# Side-chain changes in a minibinder against a TIM barrel protein

The starting design is a 77-residue minibinder that lays two helices and a loop against a xylose isomerase-like TIM barrel domain-containing protein from the Terrabacteria group.

Target sequence: MIEYGRSIRWFNDYRDEIEFSSLNKFTFMQIWFMKGDLILDKVPYPKEEYVLNSNFPVIIHAVYDIDDYDKYNDELLRILKVLNHKEVIIHPVCESAPVNSKTIYTFADNIYKTNQLLKANNIKLYIENNSVIDKVNYKASDLKIVFDKNPEVELLLDIAHIDDYDHLQSILEVKFPKCIHIADKRFSEEHEHLPLGQGELDFELIFKKYLKGYEGKIIFEVVDEDEKIIKSKSIIEKIFEDK

Starting design: MLFFYFIVADALFKLAESIEDPEKKKEFRKALKEFLIEMYRGGKIYKLTSEELEEAVDELLSEFGFSWSDIEKFLER

In silico complex, binder last:
């Protein structure tokens, strides 16, 4: 069973994004949380009540710098409780410090403390892999450090963050994902989130060989015009329909 | 500079809301959305320095008779 969701275009009216997602058979949307706030255009505070009252399923994608866990975990948890959410994504970044072995172990400890808090509230945590630009949670050896300390935490695999298929395979040897971010990229570029079909990723190869047997959420991180989002979904739907 | 990108984007939409002429506001918002999409798809929100982002934003703003100084008041909030 595959559930198709998408990252909203946060600069559009939230109700228009719901209508677009519903009409195009996305069953949920992803919204960003950064620095204690939900990233939604012209939504009045408290924004989580607006989201709750919209009655369209969402998943929260929290982007955390290395110091944000202590600062914002309580607010994230509060919002998750208001929304009655049982899962959350954390996308780690490290903008305020260099990435080295100390930083990776600090990140693993932050995830441990965060997961204890979330687990106590019956909330599942997904942690996203990064591209070479972000460096934190990018190398398979670093993912192994994080997941060895946090075996109950699940991987969200962002397919567009891989360098190549050897990198993908090395990540999968550490942890098989329960949630996916999907967008396209060109291999010459370190970081891209293109509409599917505009890059070089072989999604048939990815899902039929590397991610064979994948079931769960696929979240389109395609922030672009309507038609490109629709086409991106159709490309993946066709792969899962071709048995 | 992911966090800075979102702070800047918010400031740009606050500037857009201050525009009284509905046609200019509509055209400015359209240009902002196109700019933000371009920065997202190419990964520039992760790659650019804050100085490089400021330069790109100032170039966009100049097309509408604005400059970086017009959004600075929204960045400090």
């Amino acid at each position: 069973m595959i559930e198709y969701g998408r990252s909203i275009r946060w600069f559009n009216d939230y109700r228009d994004e719901i209508e677009f997602s519903s009409l195009n058979k996305f069953t949920f949307m992803q919204i960003w949380f950064m620095k204690g706030d939900l990233i939604l255009d012209k939504v009045p505070y408290p924004k989580e009540e607006y989201v709750l009252n919209s009655n369209f399923p969402v998943i929260i994608h929290a982007v955390y710098d290395i110091d944000d866990y202590d600062k914002y975990n309580d607010e994230l948890l509060r919002i998750l409780k208001v929304l009655n959410h049982k899962e959350v994504i954390i996308h780690p970044v490290c903008e305020s410090a260099p990435v080295n072995s100390k930083t990776i172990y600090t990140f693993a400890d932050n995830i441990y403390k965060t997961n204890q808090l979330l687990k106590a509230n019956n909330i599942k945590l997904y942690i996203e892999n990064n591209s070479v630009i972000d460096k934190v949670n990018y190398k398979a050896s670093d993912l192994k450090i994080v997941f060895d300390k946090n075996p109950e935490v699940e991987l969200l695999l962002d397919i567009a963050h891989i360098d190549d298929y050897d990198h993908l395979q090395s990540i999968l040897e550490v942890k098989f994902p329960k949630c996916i971010h999907i967008a396209d990229k060109r291999f010459s570029e370190e970081h891209e989130h293109l509409p599917l079909g505009q890059g070089e990723l072989d999604f048939e190869l990815i899902f039929k060989k590397y991610l064979k047997g994948y079931e769960g959420k696929i979240i389109f991180e395609v922030v672009d015009e309507d038609e490109k989002i629709i086409k991106s979904k159709s490309i993946i739907e066709k792969i899962f329909e071709d048995k | 500079m992911l966090f800075f990108y979102f702070i800047v984007a918010d400031a740009l939409f606050k500037l857009a809301e201050s525009i009284e002429d509905p046609e200019k506001k509509k055209e400015f918002r359209k240009a902002l959305k196109e700019f933000l999409i371009e920065m997202y798809r190419g990964g520039k929100i992760y790659k650019l320095t804050s100085e490089e982002l400021e330069e790109a934003v100032d170039e966009l703003l100049s097309e509408f008779g604005f400059s970086w100084s017009d959004i600075e008041k929204f960045l400090e909030r």

On the binder's first helix, L2, F3 and F6 cover a hydrophobic patch that includes target W10, W32, M34 and V63. The second helix sets L36 and I37 against target F11, and Y40 against target W32 and V223. From the loop, R41 and K47 form salt bridges with target D224 and E189, respectively. All structures and outcomes are computed rather than measured, with each effect drawn from a comparison of predicted interfaces. Every variant is built on the baseline, the best design so far.

## R29E and Y40H

With R29E and Y40H, the design ranks about level with the baseline, which stays. E29 loses the salt bridge to target D41. H40 gives up tyrosine's hydrogen bond to the target E221 backbone but makes another to target W10, so losses and gains may offset each other.

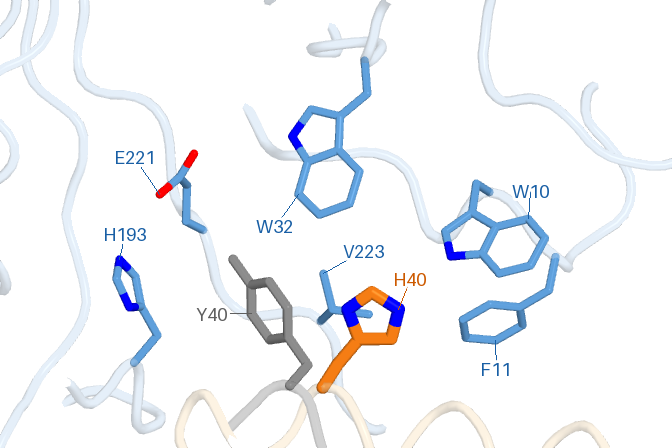
Y40H among target W10, W32, E221 and V223, with the old side chain gray, the new one orange and target residues blue. Dashes in these pictures mark polar contacts in a single prediction; the description keeps to bonds found in a majority of the models.

## A9I, R41L and K47I

Together, A9I, R41L and K47I are predicted to weaken binding greatly. I9 touches target W10 as alanine does. Both loop positions keep some packing but lose their salt bridges and hydrogen bonds, suggesting that hydrophobic side chains suit this acidic stretch poorly.

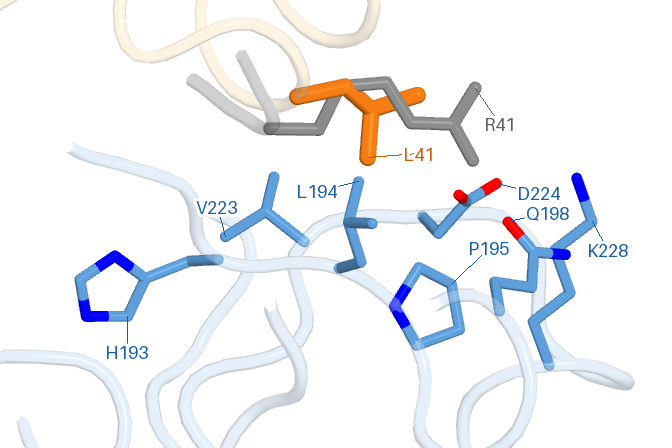
R41L near target H193, L194 and D224.

## F3Y and A9G

F3Y and A9G leave predicted affinity essentially unchanged and are not adopted. Y3 keeps target M34 and K35 but leaves V63, D65, V93 and E95, while G9 only grazes target W10. The contacts do not explain why the lost packing costs so little.

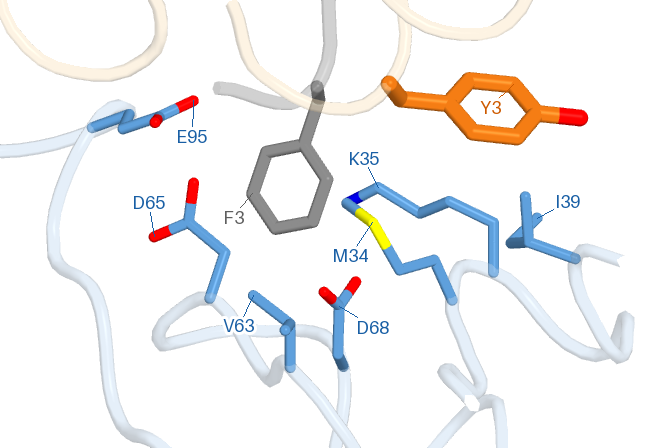
F3Y beside target M34, K35 and V63.

## Y5V, F13W and Y46H

The variant carrying Y5V, F13W and Y46H ranks lower. W13 and H46 retain their respective partners, target F11 and H191, whereas the shorter V5 no longer holds target W10. That lost aromatic contact is a plausible cause, though it is not tested alone.

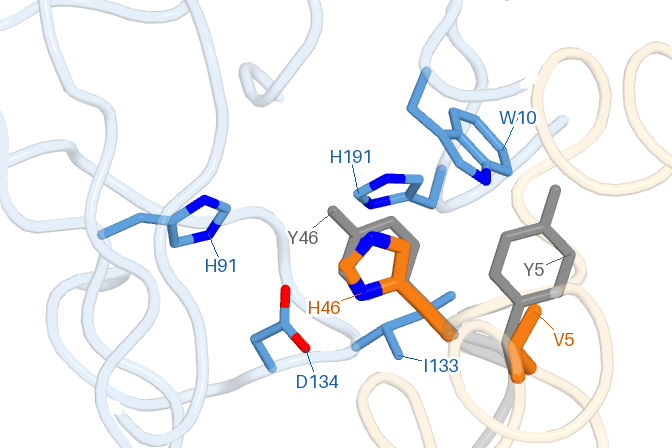
Y46H and Y5V with target H191 and W10.

## L2Q and R41F

Pairing L2Q with R41F is predicted to impair binding. Polar Q2 loses leucine's packing against target W32 and M34. F41 reaches target V223 but has no charge to pair with target D224. Either loss could contribute.

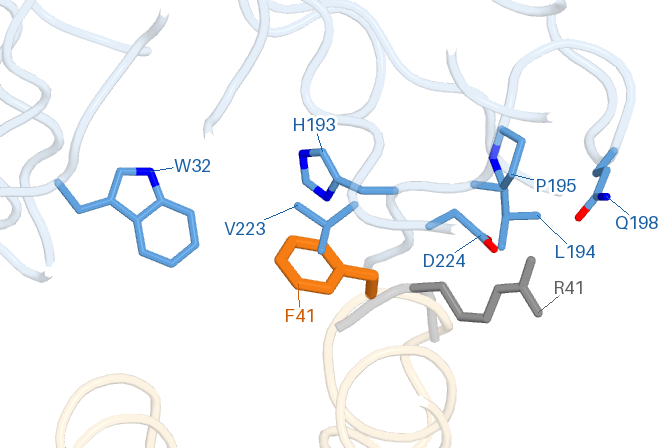
R41F near target H193, V223 and D224.

## F3H and Y46R

F3H and Y46R make no appreciable difference to the ranking, and the baseline stands. H3 retains only target M34 and K35, much like the earlier tyrosine. R46 adds packing against target I133 and a salt bridge to target D134, which may compensate.

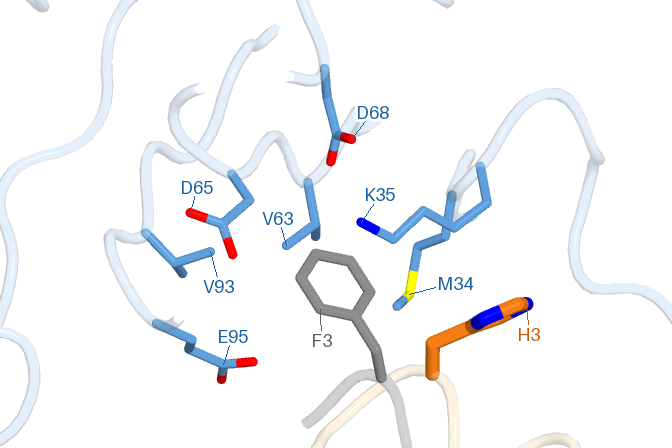
F3H among target M34, K35, V63 and E95.

## E17D and Y40Q

After E17D and Y40Q, predicted affinity is about the same, and neither is kept. The shorter D17 preserves the salt bridge to target K42. Q40 leaves target W32 and H193 but hydrogen-bonds to target W10, suggesting that a polar contact can stand in for the ring.

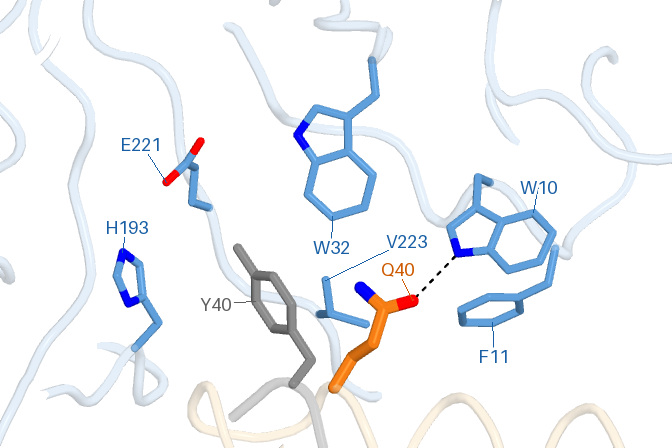
Y40Q with target W10, W32 and V223.

## L2P, L36R and Y40K

The combination of L2P, L36R and Y40K ranks far lower. The binder cannot be placed reliably, so its new contacts are unknown. Proline may disturb the first helix, and the other mutations would bring charges toward aromatic target residues W10, F11 and W32.

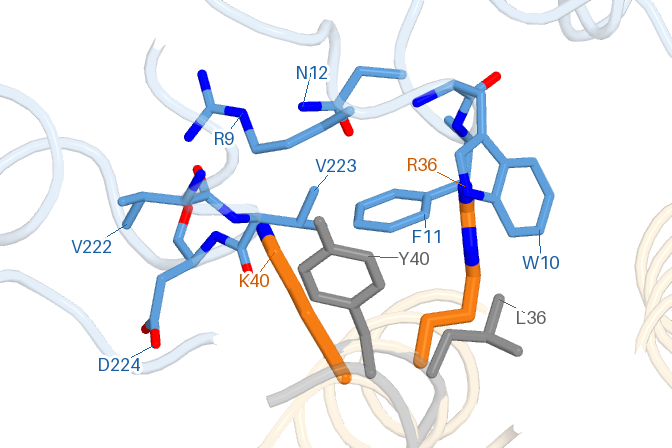
Y40K and L36R, laid onto the baseline's pose, near target W10, F11 and V223.

## M1Q, F6L and R41L

M1Q, F6L and R41L are predicted to destabilize the complex severely. Q1 gains a backbone hydrogen bond to target E95, but L6 falls short of target I39. L41 again loses the bonds to target D224 and H193, adding to the suspicion that this position needs its charge.

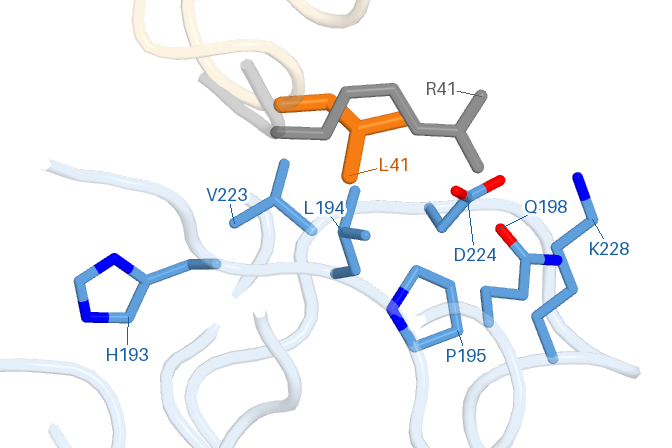
R41L beside target H193, L194 and D224.

## Y40H and Y46W

Y40H with Y46W is predicted to strengthen binding, and this variant becomes the baseline. Where Y46 meets only target H191, the larger indole also reaches target W32, V63 and H91. H40 again hydrogen-bonds to target W10, and binder R41 gains a salt bridge to target E225. Since the earlier variant with Y40H is neutral, W46 seems the likelier contributor, although neither mutation is isolated.

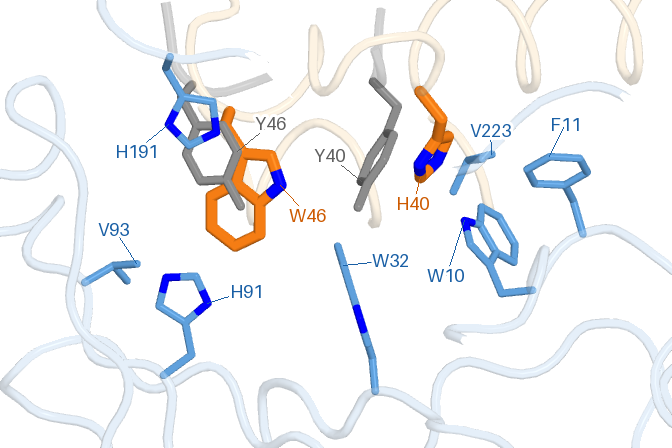
Y46W and Y40H among target W10, W32, H91 and H191.

## F6W and A9V

With F6W and A9V, predicted affinity is far lower than for the new baseline. Both residues keep their partners, but binder F3 loses target V63, D65 and V93. Extra bulk against target W10 may prevent the first helix from seating as closely.

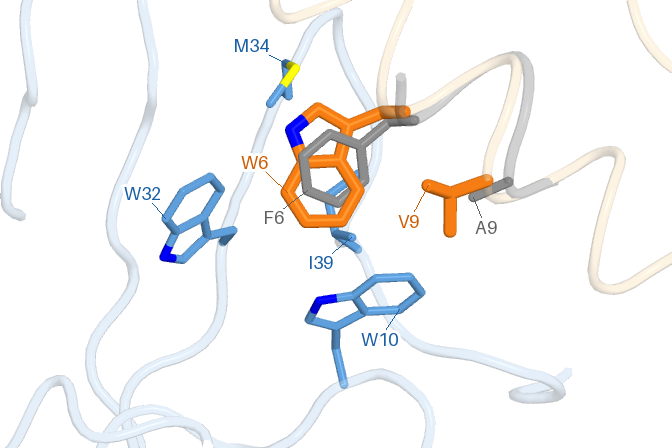
F6W and A9V against target W10, W32, M34 and I39.

## R41K and G42N

The R41K and G42N variant ranks alongside the baseline and does not replace it. K41 keeps the salt bridge to target D224, though not to E225. N42 loses glycine's backbone hydrogen bond to target H193, but K41 now supplies one, which may preserve the loop's hold.

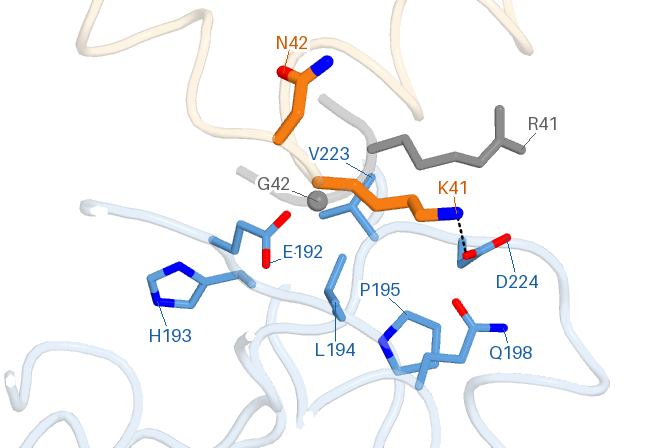
R41K and G42N near target E192, H193 and D224.

## F3I and K33H

F3I and K33H are predicted to impair binding sharply. H33 gains contact with target F11 and N12, while I3 loses target V63 and V93. Tyrosine and histidine at position 3 lose these too without an overall penalty, so any cost here may lie in replacing a flat ring with a branched side chain.

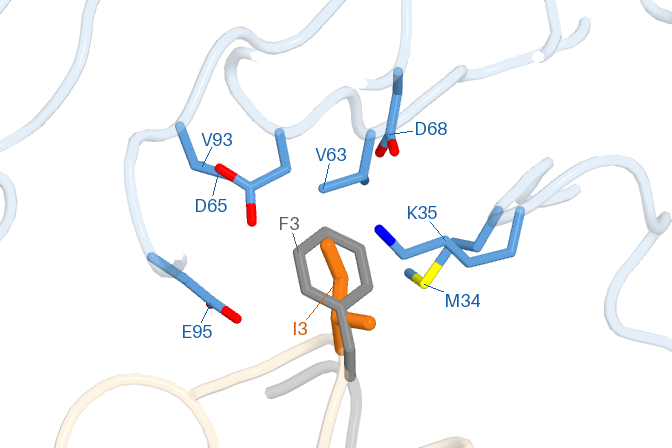
F3I with target M34, K35, V63 and V93.

## I37M, R41K and I45M

Combining I37M, R41K and I45M is predicted to improve binding, and all three enter the baseline. Flexible M37 extends beyond isoleucine's partner, target F11, to V223 and D224. K41 keeps a salt bridge only to target E225, and M45 largely withdraws from target W32. The added reach of M37 may outweigh these losses, but its share is untested.

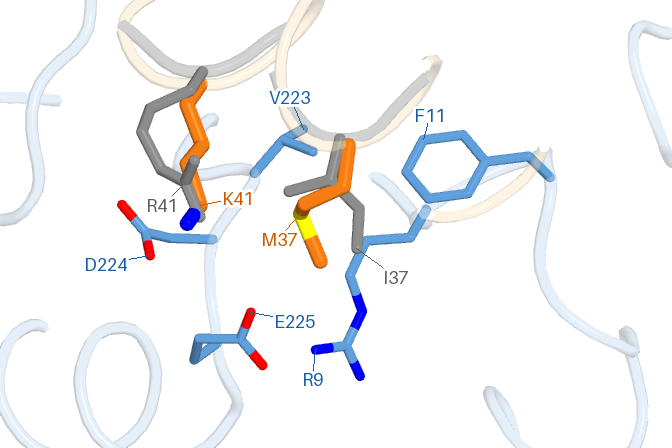
I37M and R41K beside target F11, V223, D224 and E225.

## F6D, A9V and H40W

Introducing F6D, A9V and H40W is predicted to destabilize the complex greatly. W40 packs broadly, including against target W32 and H193, but the binder shifts. D6 and V9 make no lasting contact, and binder F3 loses target M34, K35 and V63. A carboxylate facing the hydrophobic patch plausibly helps dislodge the first helix.

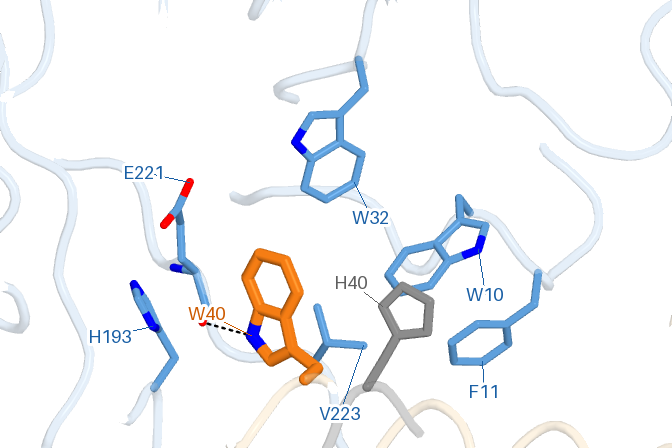
H40W among target W10, W32, H193 and E221.

## The final design and what the target favors

The best design carries I37M, Y40H, R41K, I45M and Y46W. It ranks far higher than the start, and its interface is predicted with confidence.

Final design: MLFFYFIVADALFKLAESIEDPEKKKEFRKALKEFLMEMHKGGKMWKLTSEELEEAVDELLSEFGFSWSDIEKFLER

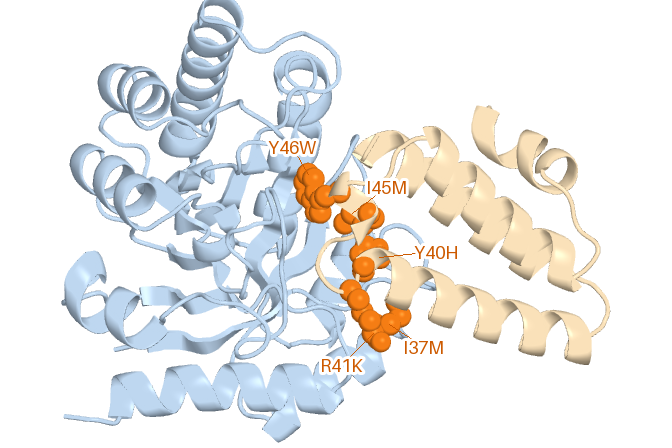
The final complex, with the target pale blue, the binder pale orange and side chains that differ from the start as orange spheres.

Because the mutations come in groups, preferences at single positions remain inferences. On the first helix, the predictions favor L2 and a ring at position 3 against target M34, F6 among target W10, W32, M34 and I39, and a small residue at position 9. On the second, they favor hydrophobic L36 and M37 over target F11, with H40 hydrogen-bonding to target W10. In the loop, they favor tryptophan at position 46, spanning target W32, H91 and H191, and positive charges at positions 41 and 47, facing target D224, E225 and E189.

The predictions argue against hydrophobic replacements for those charges, anything larger than alanine at position 9, isoleucine at position 3, any tested replacement of F6, and new charges against the target's aromatic patch.